# Shaping a minibinder against human ankyrin repeat protein 20A5

Covering exposed hydrophobic side chains is harder when polar groups lie among them, because any that lose their water need a new partner. This site on human putative ankyrin repeat domain-containing protein 20A5 posed that problem, with aromatic and aliphatic residues on helices bordered by loops bearing acids and amides. Every structure and outcome here was computed, and nothing was measured at the bench.

Target sequence: MKLFGFRSRRGQTVLGSIDHLYTGSGYRIRYSELQKIHKAAVKGDAAEMERCLARRSGDLDALDKQHRTALHLACASGHVKVVTLLVNRKCQIDIYDKENRTPLIQAVHCQEEACAVILLEHGANPNLKDIYGNTALHYAVYSESTSLAEKLLFHGENIEALDKV

Starting binder sequence: MSRAERRLRRRAEREARRLRGELERALRRGEFRSREARRAARAILRFLSSVNISNFPPPAIRQFIALVISYSALLRPAISV

Folding the sequences together gives this model.
């Protein structure tokens, strides 16, 4: 809207938060900088994941430089077998990366529905927000993932804005 | 259906109508400056057209309203020059 004849030099400010969603797609992954457990997660190598955890069980929730766990990386990459292994080992489900994105947010952002469903079934909180104020549901809508958006609507509950119905 | 539930459903319909109108107006007036923002706006409109809240239980309707309100808040900032 140009009511005064000026052009906005910040044309992205109308949907600044939304622009970050589309320009900041998936994880940037520098494979050479990852620890072994994170490499196994990115590759979907469940056998190597088992070996890593047998050698050092404390690595289950280890963070890489971007504050990502193996769960974040496996979810972003769609590696269902690795995700299942990690959640069965009782990894922390709702850990934030550097952008306050949880593994659920990343699974949905990358359109990995199977991973998202596993996370929801294991108690992932669908109402957590990233640094842009977006939940997993926002990303499902932007990605036009209707089935996943409906699943998130049914798993989530947000009463704080609507307690006066 | 309870009185509270009928109110909730009416609110969901009102908020969805308002967001739809705001997005359609912004698209017609060229108020989105990036291709990505226009694509997002159209994705939201398609979602609003495809979702059928008639069979949603109240918690899902509350989530839908919260989502719609959050998108409306995203449209308010900074169109001014």
């Amino acid at each position: 809207m140009k009511l005064f004849g000026f052009r906005s030099r910040r044309g992205q400010t109308v949907l600044g938060s939304i622009d970050h969603l589309y320009t900041g797609s998936g994880y940037r992954i520098r494979y050479s900088e990852l620890q072994k457990i994170h490499k196994a997660a990115v590759k979907g190598d469940a056998a190597e994941m088992e070996r890593c955890l047998a050698r050092r069980s404390g690595d289950l929730d280890a963070l890489d430089k971007q504050h990502r766990t193996a769960l974040h990386l496996a979810c972003a990459s769609g590696h269902v077998k690795v995700v299942t292994l990690l959640v069965n080992r009782k990894c922390q489900i709702d850990i934030y990366d550097k952008e306050n994105r949880t593994p659920l947010i990343q699974a949905v952002h990358c359109q990995e529905e199977a991973c998202a469903v596993i996370l929801l079934e294991h108690g992932a909180n669908p109402n957590l927000k990233d640094i842009y104020g977006n939940t997993a549901l926002h990303y499902a809508v932007y990605s036009e993932s209707t089935s996943l958006a409906e699943k998130l609507l049914f798993h989530g509950e947000n009463i704080e804005a609507l307690d006066k119905v | 259906m309870s009185r509270a539930e009928r109110r909730l459903r009416r609110r969901a319909e009102r908020e969805a109508r308002r967001l739809r109108g705001e997005l359609e107006r912004a698209l017609r007036r060229g108020e989105f400056r990036s291709r990505e923002a226009r694509r997002a706006a159209r994705a939201i409109l398609r979602f609003l057209s495809s979702v059928n809240i008639s069979n949603f239980p109240p918690p899902a309707i509350r989530q839908f309203i919260a989502l719609v309100i959050s998108y409306s808040a995203l449209l308010r900032p900074a169109i001014s020059v």

The 81-residue binder engaged mainly through its second and third helices. Helix 2 lay against target Tyr22, Val141, Tyr142 and Glu144, and the following loop covered target Leu153 and Phe154. Helix 3 ran from the target loop around Glu157 to target His138. Each variant was made from the current lead, initially this starting design, and compared with it.

## Helix 3 and the binder's tail

Q63S was strongly disfavored by the calculation. In helix 3, binder Gln63 had hydrogen-bonded to target Asn127 while lying against Gly156, Glu157 and Asn158. With serine, the binder could not be placed reliably, perhaps because a short hydroxyl side chain is a poor substitute for an amide among these loops.

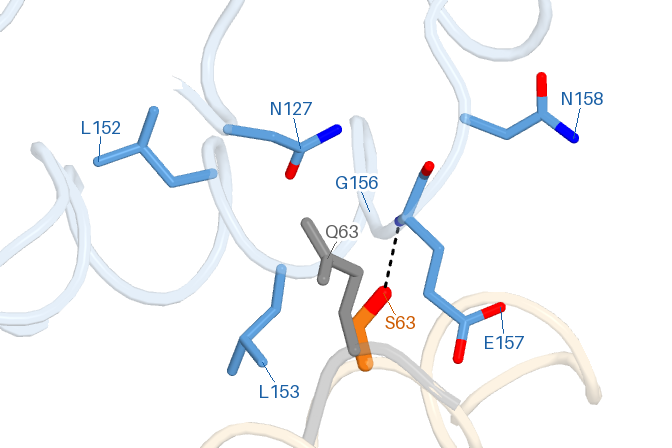
Q63S, with the old side chain in gray, the new one in orange and target residues, including Asn127 and Glu157, in blue. Here and below, any dashes link polar atoms that lie close in one sampled model; only those that persist from model to model count as bonds in the text.

V81Q left the ranking about where it was. The binder's last residue exchanged a nonpolar contact with target Phe6 for a hydrogen bond to Thr13, and binder Arg11 gained a hydrogen bond to the backbone of target Leu162. The new contacts brought no net advantage, so valine stayed.

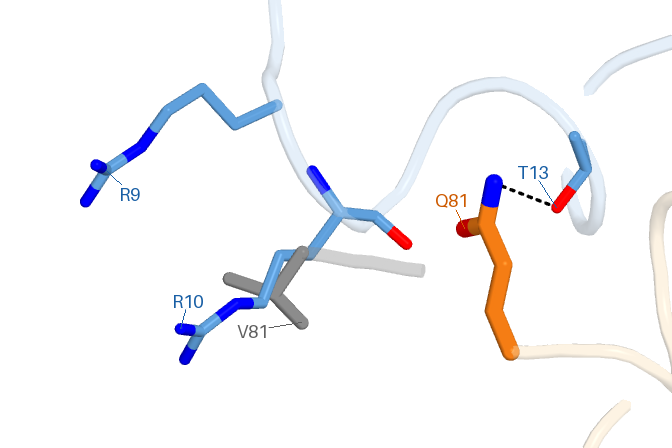
V81Q near target Arg9, Arg10 and Thr13, with the old binder overlaid on the new pose.

F64M probably lowered the predicted affinity. Both side chains at this helix 3 position only grazed target Leu153, so the local contacts explained little. The binder did shift, however, separating its Ile65 from target Leu162 and its Tyr71 from target Tyr142, and the change was dropped.

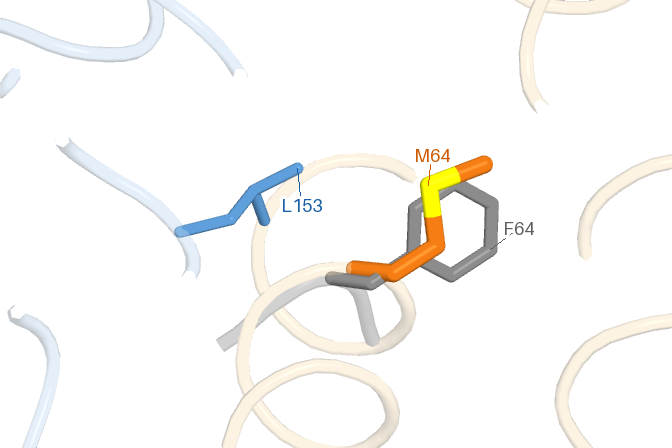
F64M beside target Leu153.

A43M/Q63T ranked far lower. Binder Ala43, in helix 2, had sat against target Tyr142 and Glu144, where methionine may have been too bulky, while threonine removed the amide at position 63. No dependable complex emerged, and the two effects could not be separated.

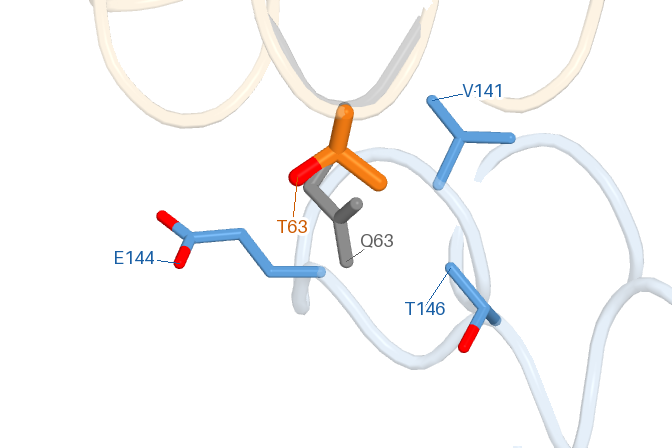
Q63T with target Val141, Glu144 and Thr146, the old binder superimposed on the new pose.

With Q63L, predicted affinity decreased sharply, and the binding mode became uncertain. Leucine is roughly as large as glutamine but cannot hydrogen-bond through its side chain, which suggested that filling the space beside target Asn127 was not enough.

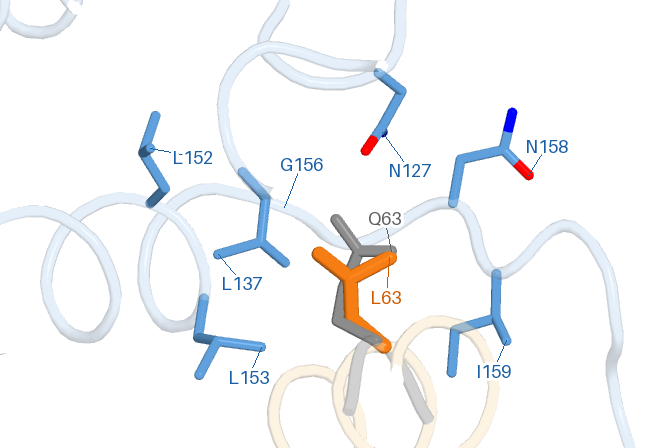
Q63L among target Asn127, Leu137, Leu153 and Asn158.

R33K/R62M underperformed badly in silico and gave no trustworthy pose. Binder Arg33, in a loop, had no consistent partner, whereas Arg62 in helix 3 had leaned on target Leu162. Removing a positive charge near that acidic target loop may have mattered, but neither change was tested alone.

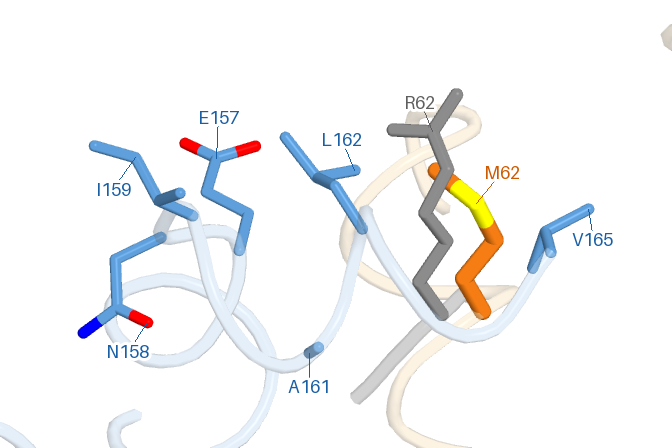
R62M near target Glu157, Leu162 and Val165.

The calculation disfavored S70N. Like serine, asparagine at this helix 3 position hydrogen-bonded to target His138, but the binder moved. Its Pro57 and Ala60 left target Phe154, its Arg62 left target Leu162, and like charges approached each other, including binder Glu36 and target Asp19. Keeping the bond with a longer side chain apparently cost packing elsewhere.

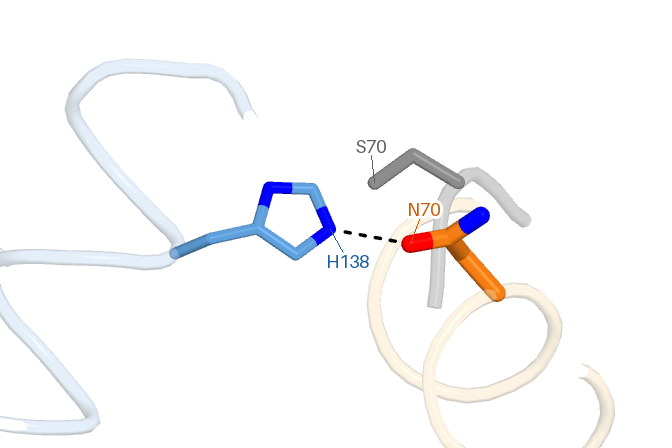
S70N beside target His138.

Q63S/V81N ranked far below the current lead. This time binder Ser63 reached the backbone of target Gly156 and Glu157, but the link to Asn127 was absent, and the shifted binder lost the contact between its Ala60 and target Phe154. At the tail, Asn81 gave up target Phe6 and found no lasting partner. Since Q63S alone had been so costly, it was probably sufficient to explain the result.

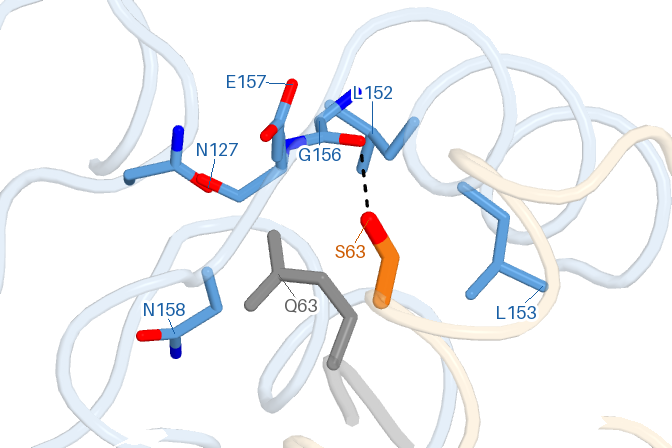
Q63S with target Asn127, Gly156, Glu157 and Asn158.

## Helix 2 and the rim of the interface

Predicted affinity fell steeply with E36V/R46L. In helix 2, binder Glu36 had rested on target Tyr22, and Arg46 had formed a salt bridge with target Glu144. The variant had no reliable placement. Leaving that carboxylate without its partner was a plausible cause, although the change at position 36 could have contributed.

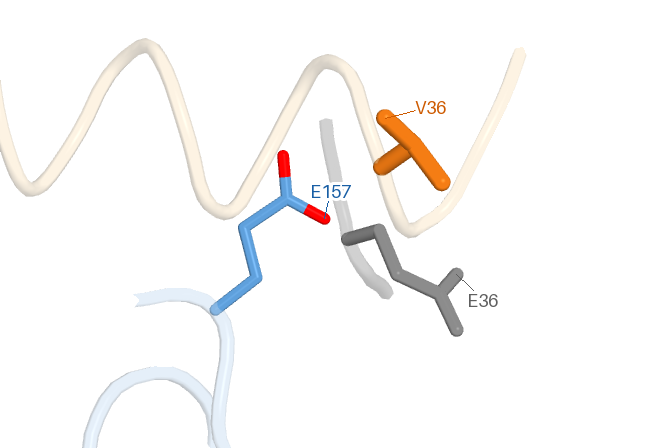
E36V and target Glu157, with the old binder overlaid on the new pose.

R11W/P77Q was heavily disfavored by the calculation, which yielded no convincing complex. Binder Arg11 in helix 1 had only brushed target Ala161 and Leu162, as had Pro77 in the tail with target Val14. Such faint contacts did not explain so large a loss.

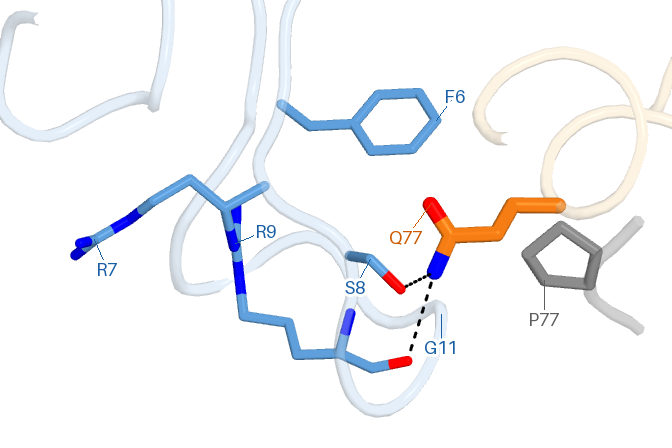
P77Q near target Phe6, Arg7 and Ser8, with the old binder superimposed on the new pose.

## Along helix 3, from target His138 to the acidic loop

P59H/L67N ranked much lower. Binder Pro59 had touched target Glu157 at the start of helix 3, and Leu67 had covered target Leu137 and His138. The variant's position on the target was unresolved. A polar residue may have suited the surface under Leu67 poorly, though the pairing left the cause open.

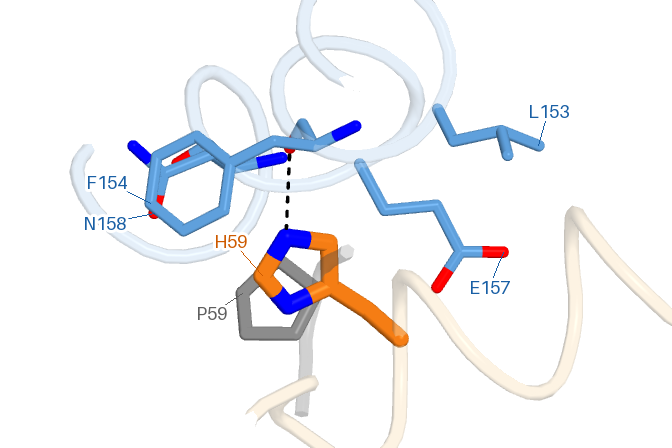
P59H near target Leu153, Phe154, Glu157 and Asn158.

L74M outperformed the starting design in silico and became the current lead. Near the end of helix 3, leucine had made glancing contact with target Val14, Ser17, Ile18 and Tyr142. Methionine lightly touched Val14, Ser17, Asn134 and His138, while binder Arg11 gained contact with target Val165. The flexible, unbranched chain may have fitted better, but these slight contacts offered only a partial explanation.

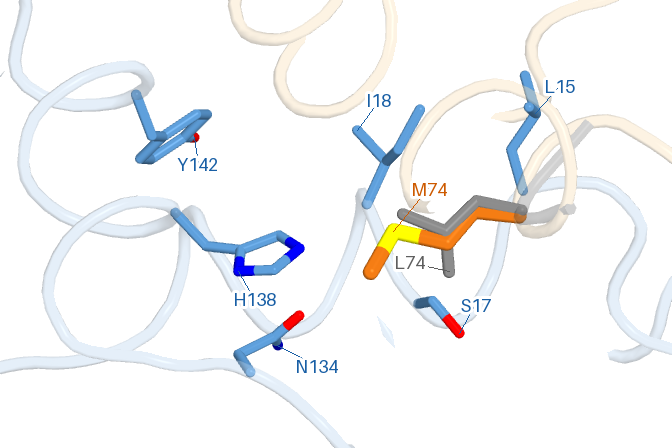
L74M among target Ser17, Ile18, Asn134, His138 and Tyr142.

On the Met74 background, R46H/R62L greatly decreased predicted affinity. It removed the arginine paired with target Glu144 and the one resting on target Leu162, leaving no well-defined pose. Histidine is shorter and mostly neutral, and leucine is uncharged, so lost attraction to the target's acids was a reasonable inference for the pair.

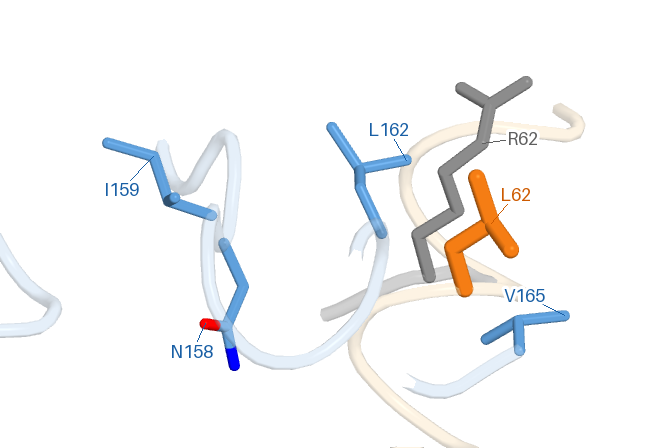
R62L beside target Asn158, Ile159, Leu162 and Val165.

P59S/Q63N was favored by the calculation, and both changes joined Met74 in the current lead. In the adjusted pose, binder Ser59 lay against target Glu157, whereas proline in the preceding lead had only skimmed Gly156. Binder Asn63 gave up glutamine's bond to target Asn127 and hydrogen-bonded to the backbone of Leu153, Gly156 and Asn158. The Asn127 bond was therefore dispensable here, possibly because the shorter amide matched the backbone well, but neither change could be credited alone.

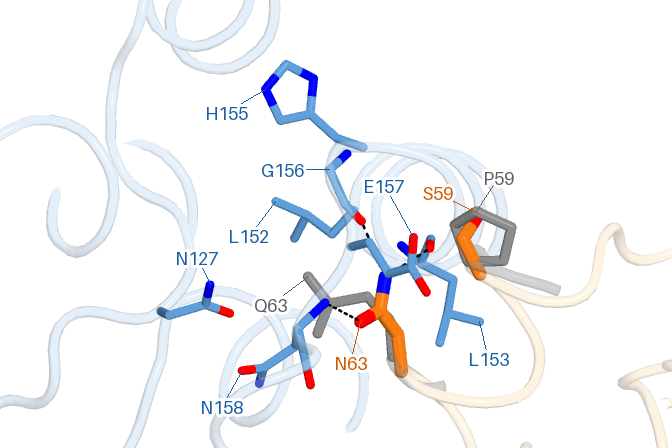
P59S/Q63N with target Asn127, Leu153, Gly156, Glu157 and Asn158.

A66R/Y71F ranked slightly higher and was carried forward. Binder Ala66 had scarcely reached the target loop, while arginine formed a salt bridge with its Glu157. As the pose moved, binder Arg62 lost its own bridge to that acid and its contact with target Leu162. Binder Phe71 kept the ring packing against target His138, Val141 and Tyr142, without tyrosine's hydrogen bond to the His138 backbone. These trades may explain why the gain was small.

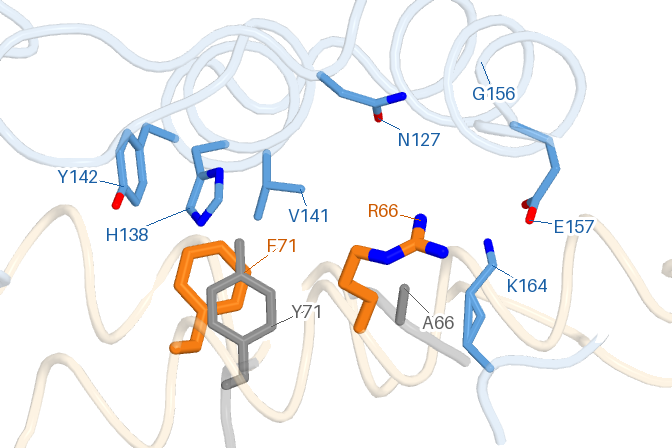
A66R/Y71F with target His138, Val141, Tyr142 and Glu157.

## Around target Tyr142 and Phe154

A40F/P77Q made little difference to predicted affinity and was not kept. In helix 2, binder Phe40 retained alanine's contact with target Tyr142 and extended to Leu3 and Phe4, while Gln77 lost proline's contact with target Thr13. The binder shifted, taking its Ala43 and Ile44 off target Tyr142, so new packing seemed merely to replace old.

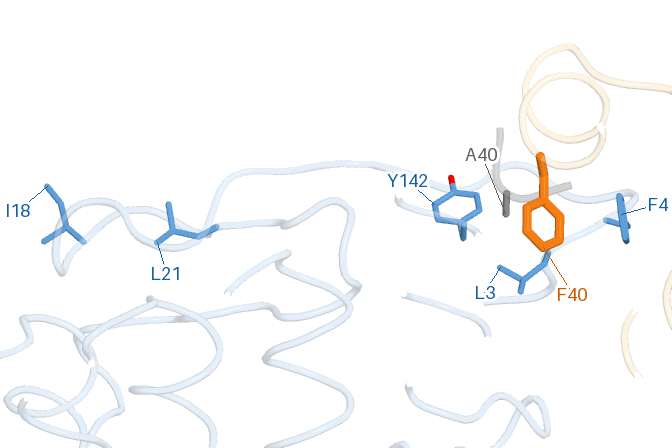
A40F among target Leu3, Phe4, Ile18, Leu21 and Tyr142.

F56Y/N63Q ranked about level with the current lead, which was retained. In the binder's loop, Tyr56 still covered target Leu153 and Phe154 and added a hydrogen bond to Glu150. Binder Gln63 bonded to target Glu160 in place of the Leu153 backbone, and helix 2 exchanged some packing on target Tyr142, Glu144 and Leu153 for contacts near the target's N-terminus. Either amide appeared workable at position 63, at least in these combinations.

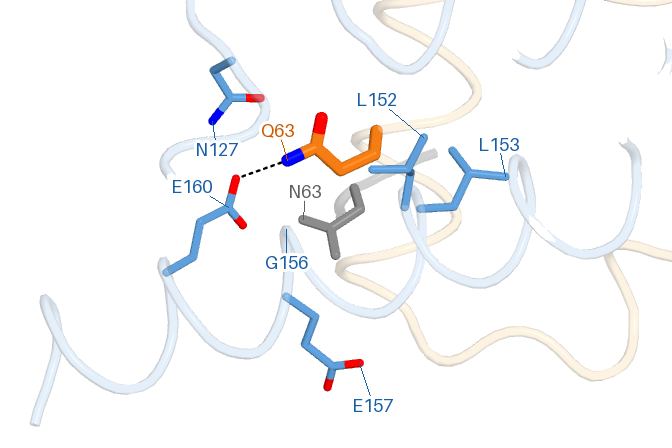
N63Q near target Asn127, Leu153, Glu157 and Glu160.

A43Y/A60V underperformed by a wide margin in silico. Binder Ala43 had fitted against target Tyr142 and Glu144, and Ala60 against target Phe154. With both enlarged, no credible arrangement was found, consistent with crowding at one or both positions.

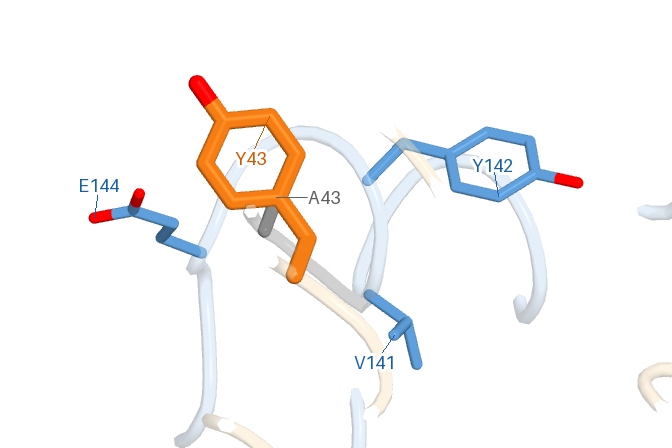
A43Y beside target Val141, Tyr142 and Glu144.

## The whole interface

The best design combined P59S/Q63N/A66R/Y71F/L74M. It ranked far above the starting design, and its interface was predicted with confidence.

Final binder sequence: MSRAERRLRRRAEREARRLRGELERALRRGEFRSREARRAARAILRFLSSVNISNFPPSAIRNFIRLVISFSAMLRPAISV

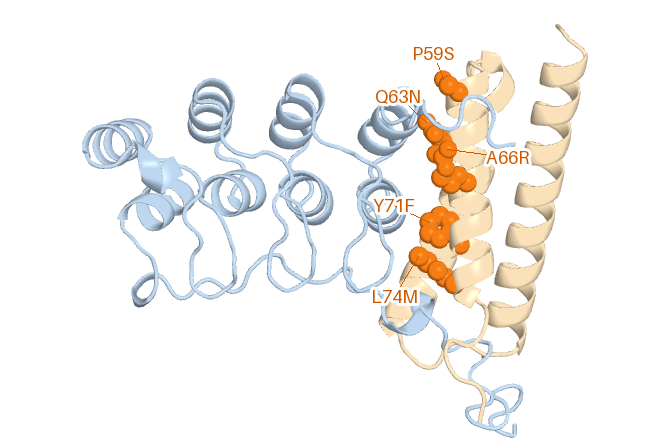
The final complex, with the target in pale blue, the binder in pale orange and side chains that differ from the start as orange spheres.

The predictions favored a broad nonpolar face. Binder Ile44, Phe47, Leu67 and Phe71 covered the target helix bearing Leu137, His138, Val141 and Tyr142, while binder Phe56, Pro57 and Ala60 gathered around target Phe154. Phenylalanine and tyrosine both appeared acceptable at positions 56 and 71. Methionine was preferred to leucine at 74, and phenylalanine probably to methionine at 64.

Among the binder's polar residues, the calculations favored an amide at 63, as asparagine alongside Ser59 in the best design, and serine over asparagine at 70, facing target His138. Binder Arg46, Arg62 and Arg66 ended up paired with target Glu144, Asp163 and Glu157, respectively.

The clearest things to avoid were serine or leucine at binder position 63. Paired changes also argued, less directly, against removing Arg46 or Arg62, making Leu67 polar, or enlarging Ala43 or Ala60. Extra contacts at the rim brought little predicted benefit when they displaced packing on the target's helices.